Side-chain preferences of a minibinder against a Clostridium septicum DUF2634 domain-containing protein

Target: MKINDGFILLSKDKELLNGGNVEFSGDSIPNINYYSKSIFIDKHGERDTILLNSISHEGDYKVDSLRDELLANKTIGTISSETLFSNTDIDSIKDNLYFCFEYKTTNNEKKEIVVKLDVNEVNLNSVNLVSN

Starting 88-residue minibinder: GRFTLFLEPPPGFELSEPQFRALADALARRLARYPGATVESGPMVRVVLPDGRKAIELELVLRVPDPDDPSRTREVLPVVRLTLEEEQ

In silico complex, binder last:
Amino acid sequence: MKINDGFILLSKDKELLNGGNVEFSGDSIPNINYYSKSIFIDKHGERDTILLNSISHEGDYKVDSLRDELLANKTIGTISSETLFSNTDIDSIKDNLYFCFEYKTTNNEKKEIVVKLDVNEVNLNSVNLVSN
Amino acid sequence: GRFTLFLEPPPGFELSEPQFRALADALARRLARYPGATVESGPMVRVVLPDGRKAIELELVLRVPDPDDPSRTREVLPVVRLTLEEEQ
Repeated sequence: MKINDGFILLSKDKELLNGGNVEFSGDSIPNINYYSKSIFIDKHGERDTILLNSISHEGDYKVDSLRDELLANKTIGTISSETLFSNTDIDSIKDNLYFCFEYKTTNNEKKEIVVKLDVNEVNLNSVNLVSN
Repeated sequence: GRFTLFLEPPPGFELSEPQFRALADALARRLARYPGATVESGPMVRVVLPDGRKAIELELVLRVPDPDDPSRTREVLPVVRLTLEEEQ
């Protein structure tokens, strides 16, 4: 499972998270009837979910494993608001950002994968270009 | 997974809602073209376009992992340059 191209924009009264893309590799994805992709901040053991994208086909249409949709749909999503991160301080965002993938198999088995996200900080008022 | 966190512009360069969205859209397009890129920012400057409209120009440098050596990176050329027009 590989997560690429995500970013956060923090401006005064405008905050945005673009979740980027998630690619599933190396693992066989079973037949599933539910999944969710989410990004959260861990606040002292409590998850503050910022972005959630979930799909459920529970109960109904046989054949309909969401597996192929999951493998084809790489995007996690985008969300923005004036206070998306609720004034969480920058170091807390950088140190506590996580991706969560949750799924339920057609055999009703539930699984969760949590991956810590590495955050690279860019200051838009910086004049320091890499001159290498 | 890597995320890039872009911090608030300096005083005098606050983005309007359309400028903020334009920046977000430009970043999404650039990062999708260069998977795994890291971003470094140059200065923000105010410019006047040829038709007299005002804009904020921002230079971004993208670096990508070397596919043959994950411990190395390469600068993506040309350097990405974004012009964020001020709404009148």

At the site, the binder's first strand ran between two target strands, making backbone hydrogen bonds with target G6, I8 and L10 on one side and D118, N120 and V122 on the other. Binder F3, L5 and L7 faced hydrophobic target residues including I8, L10, I90 and V119, while F6 pointed the opposite way. The binder's first helix and second strand lay alongside. All structures and effects on binding were computed, not measured.

Each mutant was compared with the template, the best design up to that point. Below, residues belong to the binder unless labelled as the target's.

The first mutant, S to E at position 16, L to P at 31 and L to M at 58, was predicted to be deleterious. None of these positions had held a steady target contact, and the mutant could not be placed reliably. Proline lacks a backbone NH, so it may have disrupted the first helix.

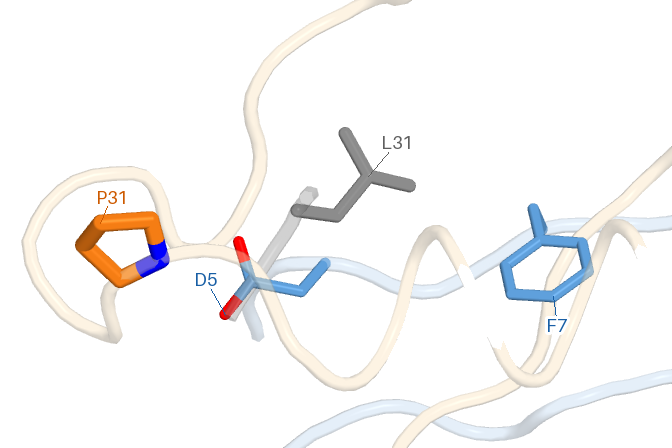
L to P at 31 near target D5 and F7, overlaid on the template's pose, with the old side chain gray, the new one orange and target residues blue. In every panel, a dashed line is a polar contact in that particular model; the discussion ignores those that don't recur across predictions.

F to Q at position 6 with L to I at 31 was predicted to be deleterious. F6 had rested against target F7, L9, V122 and L124, bridging both strands. No dependable binding mode emerged, plausibly because a polar amide replaced that hydrophobic ring poorly.

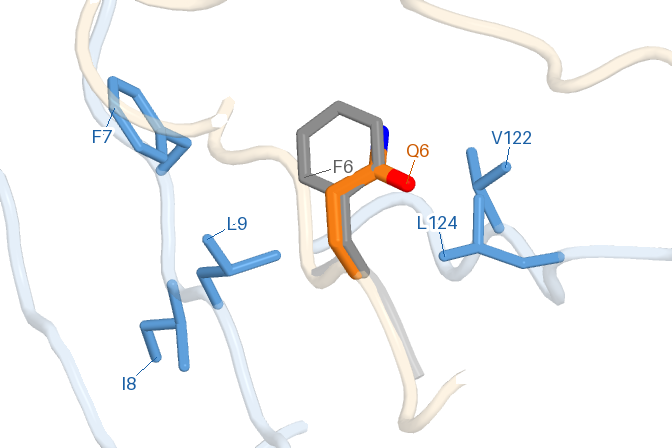
F to Q at 6, with target F7, L9, V122 and L124.

E to R at position 8 with P to R at 43 was predicted to be beneficial, and this became the template. Just past the first strand, R8 kept the backbone bond to target L10 and added a hydrogen bond to target S11. In the second strand, position 43 exchanged target V127 for N125, to which M44 gained a backbone bond. R21 also bonded to target S80. These polar additions may explain the gain, though neither arginine was tested alone.

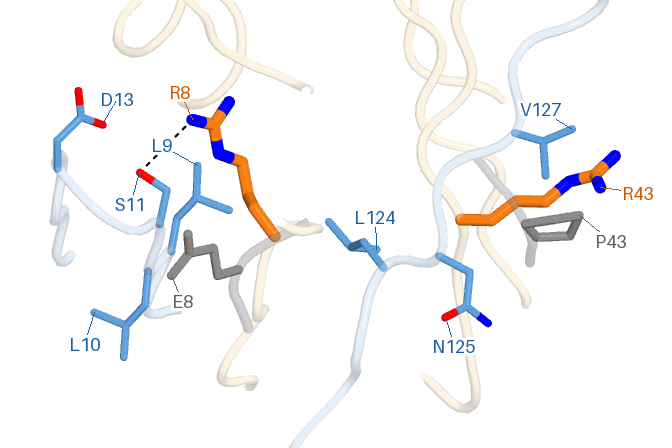
E to R at 8 and P to R at 43, with target L10, S11, N125 and V127.

Combining F to K at position 6, P to F at 11 and F to N at 20 was predicted to be strongly deleterious, leaving the complex uncertain. Loop residue P11 had touched target K12, and helical F20 had covered target L9, K14, E15 and L16. Losing both rings around target L9 probably removed much hydrophobic burial.

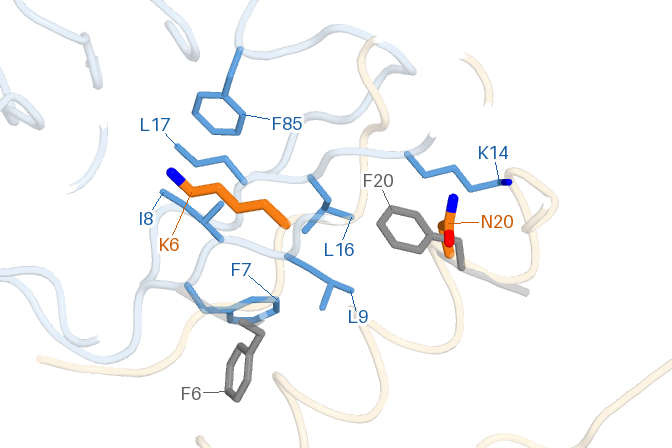
F to K at 6 and F to N at 20, overlaid on the template's pose, with target F7, L9, K14 and L16.

F to L at position 13 plus A to Y at 24 was predicted to be strongly deleterious. F13, in a loop, had contacted target S126, while A24 sat on the helix against target F7 and L16. The mutant had no reliable placement; tyrosine may have been too bulky for alanine's space.

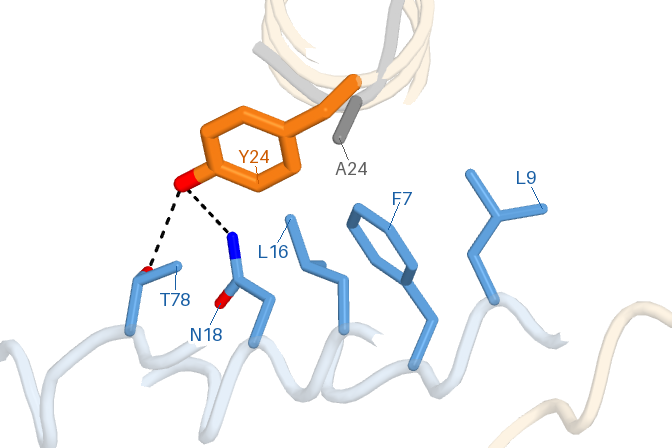
A to Y at 24, with target F7, L9 and L16.

The pairing of F to H at position 13 and V to N at 47 was predicted to be deleterious. Histidine only grazed target S126, and position 47 had no steady target contact before or after. These contacts explained little, although asparagine generally suits a strand less well than valine.

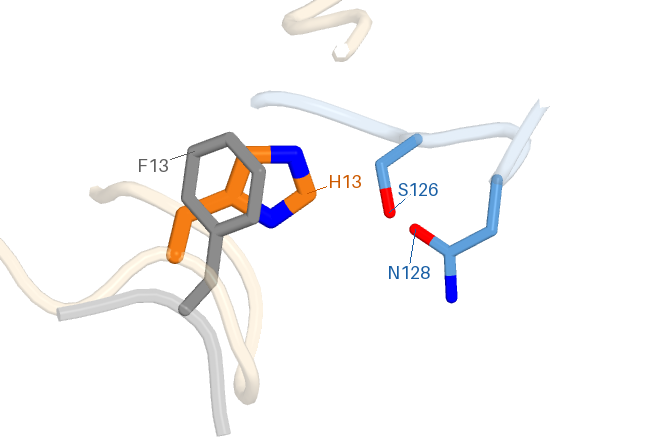
F to H at 13, with target S126 and N128.

R to K at position 2 with L to F at 5 was predicted to be deleterious. K2 settled against target I3, which arginine had only brushed. Position 5, however, lost its hydrophobic contacts with target I8, L10, I90, I93 and V119, and its backbone bonds to target N120 and V122. It instead touched target F7 and bonded to target I8, suggesting that the strand had shifted to accommodate the ring.

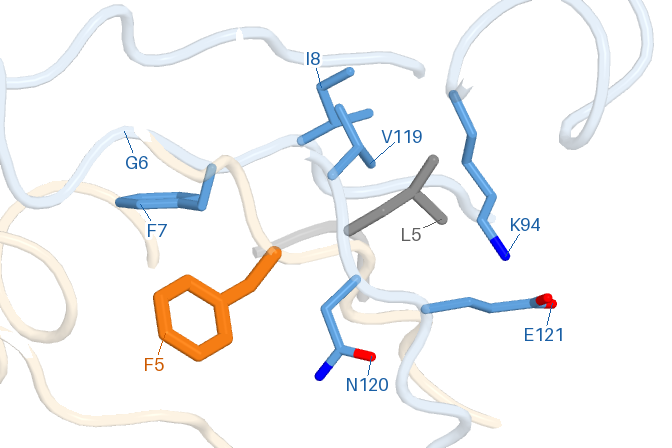
L to F at 5, with target F7, I8, V119 and N120.

A mutant with E to A at position 17, F to A at 20 and R to H at 43 was predicted to be deleterious. Position 17 remained marginal, but A20 kept only target K14 from the patch F20 had covered, and H43 gave up target N125. The bonds from L15 to target K14 and R21 to target S80 also vanished, as if the helix had loosened.

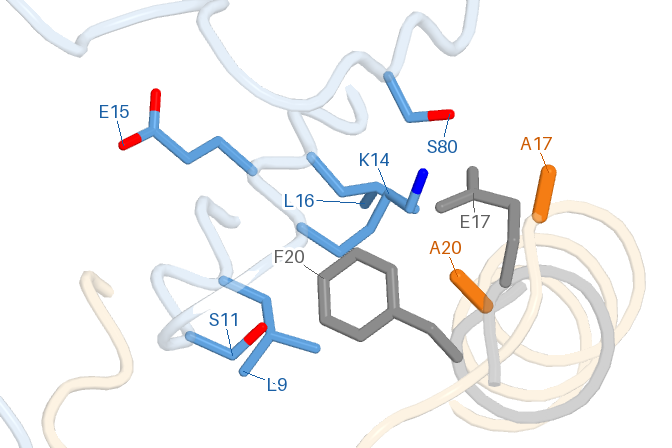
F to A at 20 and E to A at 17, with target L9, K14, L16 and S80.

F to R at position 20 with V to R at 45 was predicted to be deleterious. R45 improved on valine's faint contact with target V127, but R20 retained only target K14, and the same L15 and R21 bonds disappeared. A long, charged side chain apparently covered the target's leucines no better than alanine.

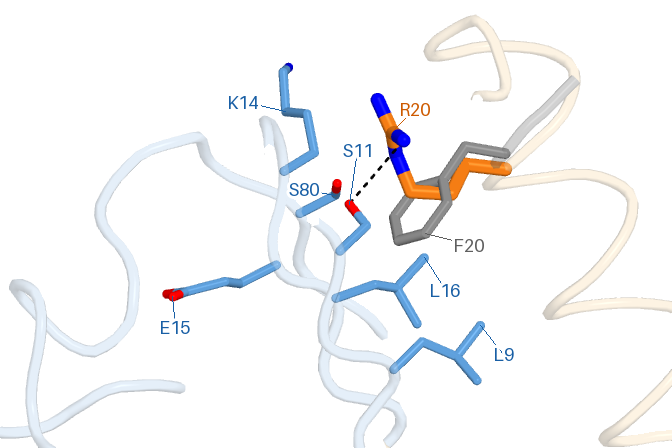
F to R at 20, with target L9, K14, E15 and L16.

R to K at position 2, now with A to K at 28, was predicted to be beneficial, and both substitutions entered the template. K2 lay against the acidic target D118, while helical K28 kept target F7 and reached target N18. Elsewhere, G1 bonded to the backbone of target I3 and R8 formed a salt bridge with target E121, although M44 lost its bond to target N125. Which lysine mattered was unresolved.

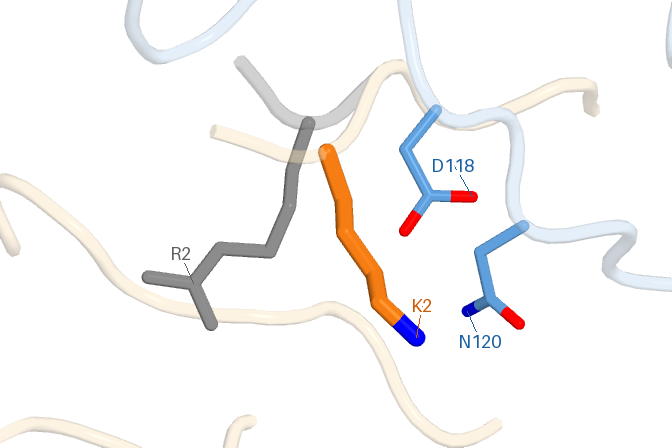
R to K at 2, with target D118 and N120.

L to A at position 5 with L to I at 15 was predicted to be deleterious. A5 preserved the backbone pairing but lost leucine's contacts with target I8, L10, I90, K94 and V119, presumably leaving a cavity. In the loop before the helix, I15 lost the backbone bond to target K14. The R8 salt bridge also went.

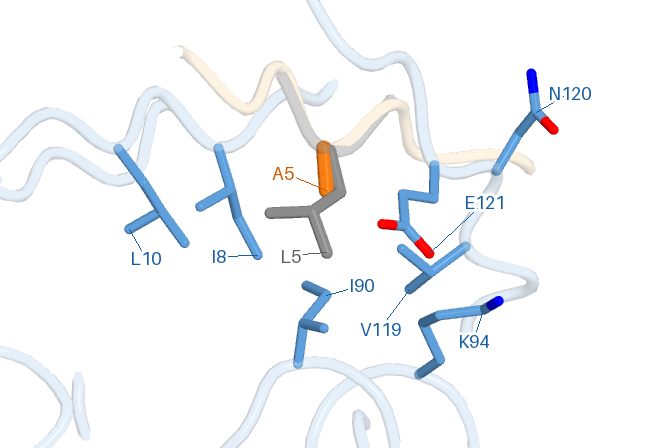
L to A at 5, with target I8, L10, I90 and V119.

Three tyrosines, L to Y at position 5, F to Y at 6 and G to Y at 42, were predicted to be strongly deleterious. No trustworthy arrangement was found. Positions 5 and 6 had filled hydrophobic sites, and G42 had skimmed target V122, N123 and L124, so crowding or buried hydroxyls could have been responsible.

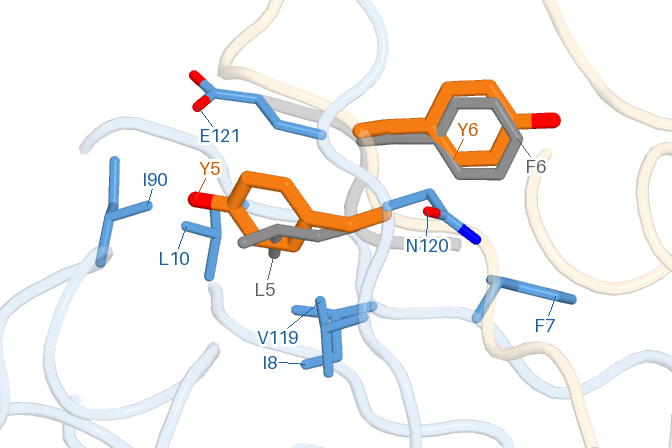
L to Y at 5 and F to Y at 6, with target F7, I8, L10 and V119.

E to K at position 40 with M to R at 44 was predicted to be strongly deleterious, with no clear binding mode. Both lay in the second strand, E40 just brushing target N120 and V122, and M44 resting on target L124. Placing a charge against that leucine was one likely cost.

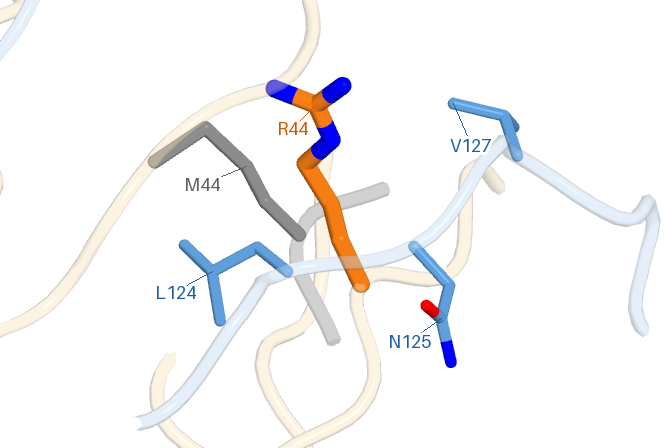
M to R at 44, with target L124, N125 and V127.

L to E at position 27 and P to D at 35 were together predicted to be strongly deleterious. Helical L27 had lain against target F7, and loop residue P35 near target D5. The mutant's placement was uncertain, but one carboxylate beside a hydrophobic ring and another near a like charge could both have hurt.

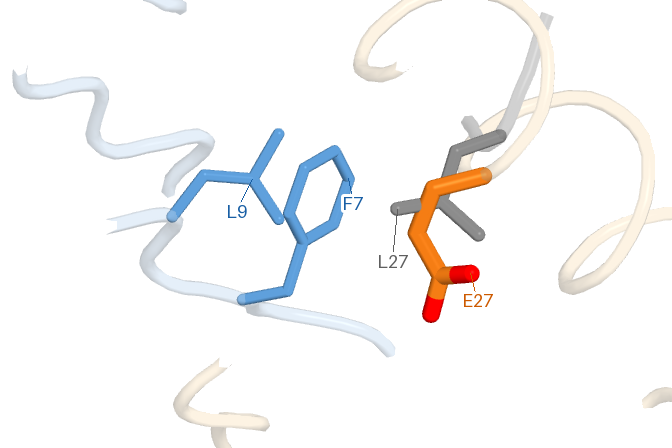
L to E at 27, with target F7 and L9.

The combination of L to Q at position 15, R to L at 21 and L to Y at 27 was predicted to be strongly deleterious. Y27 still contacted target F7, but Q15 lost the bond to target K14, and leucine could not replace arginine's hydrogen bond to target S80. A new salt bridge from E17 to target K14 apparently did not offset these losses and that of the R8 salt bridge.

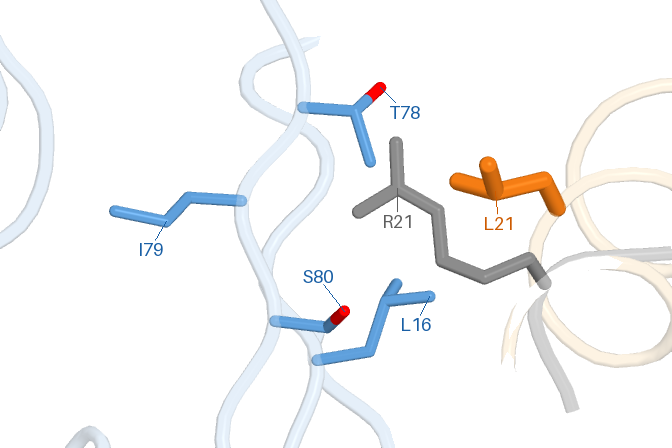
R to L at 21, with target L16, T78 and S80.

L to Q at position 15 with K to F at 28 was predicted to be strongly deleterious. F28 kept target F7 and N18 and added target G20 and N21, yet L31 lost target F7 and Q15 again left the target. The recurrence cast suspicion on glutamine without isolating it.

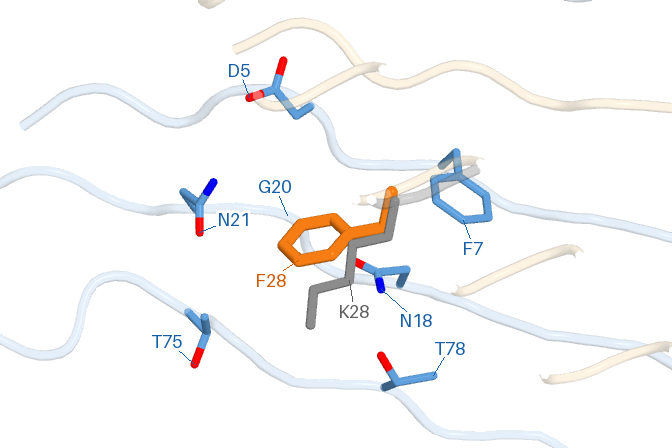
K to F at 28, with target F7, N18, G20 and N21.

L to I at position 5 with L to F at 15 was predicted to be deleterious. Both kept their backbone bonds, but I5 traded target L10, I90 and K94 for I93, and the R8 salt bridge was lost. Isoleucine branches closer to the backbone than leucine, so shape may have mattered as well as hydrophobicity.

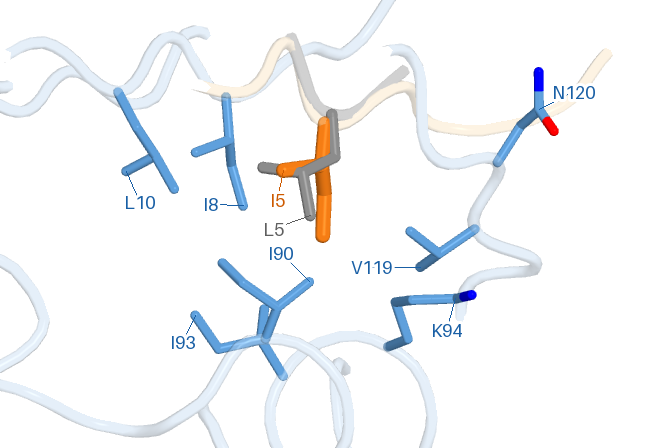
L to I at 5, with target I8, L10, I90 and I93.

F to Y at position 6 with F to H at 20 was predicted to be strongly deleterious, and the complex could not be modelled convincingly. Both rings had flanked target L9. The replacements were aromatic but more polar, suggesting that a ring alone was insufficient there.

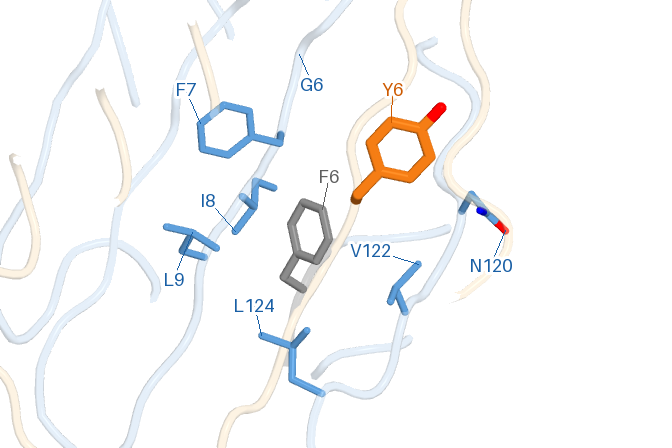
F to Y at 6, overlaid on the template's pose, with target F7, L9, V122 and L124.

G to S at position 1, F to I at 3 and K to A at 28 were jointly predicted to be beneficial, and all were kept. S1 hydrogen-bonded to and lay against target I3, adding a backbone bond to target D118. Binder I3 released target G19, I39 and L117 but kept the strand pairing and target G6, F7, I8, L97 and V119. A28 gave up target N18. A better-anchored terminus and a strand-favoring isoleucine may have outweighed the lost contacts.

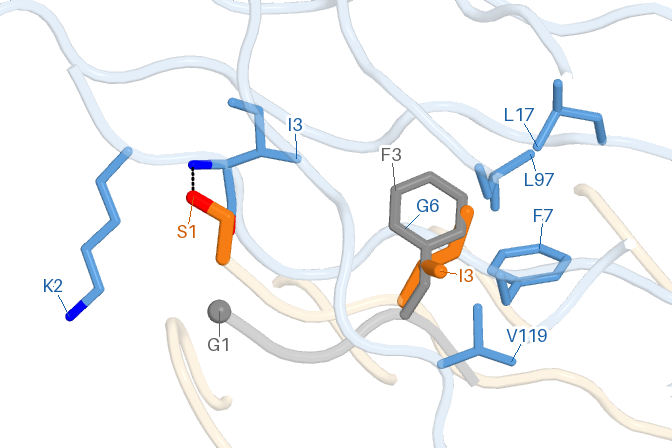
F to I at 3 and G to S at 1, with target I3, F7, L97 and V119.

That mutant was the best overall, predicted to bind far better than the start, with a confidently modelled interface. It carried S1, K2, I3, R8 and R43, with position 28 back at alanine.

Final sequence: SKITLFLRPPPGFELSEPQFRALADALARRLARYPGATVESGRMVRVVLPDGRKAIELELVLRVPDPDDPSRTREVLPVVRLTLEEEQ

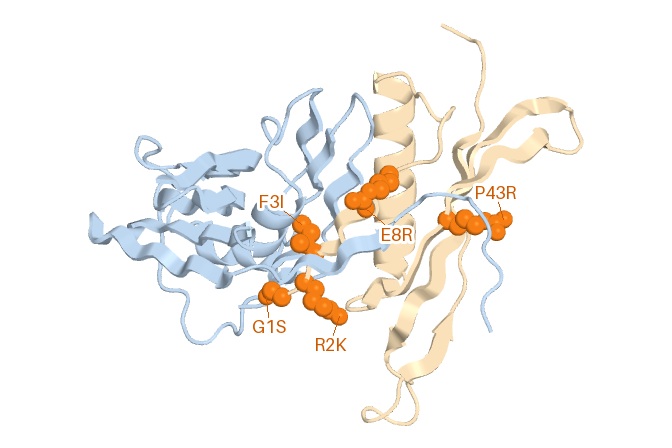
The final complex, with the target pale blue, the binder pale orange and side chains that differ from the start as orange spheres.

For this target, the predictions favor a binder strand paired along both edges, with isoleucine at 3, leucine at 5 and 7, and phenylalanine at 6. They favor a hydrophobic helix face over target F7, L9 and L16, formed by F20, A24, L27, A28 and L31, with L15 just before it and M44 against target L124. Polar residues fit around the rim: serine at 1, lysine at 2, and arginine at 8, 21 and 43. Because substitutions always came in groups, individual preferences remain inferences. The predictions argue against changing the size or branching of L5, adding polarity at 6, 15, 20, 27 or 44, adding bulk at 24, and putting proline in the helix.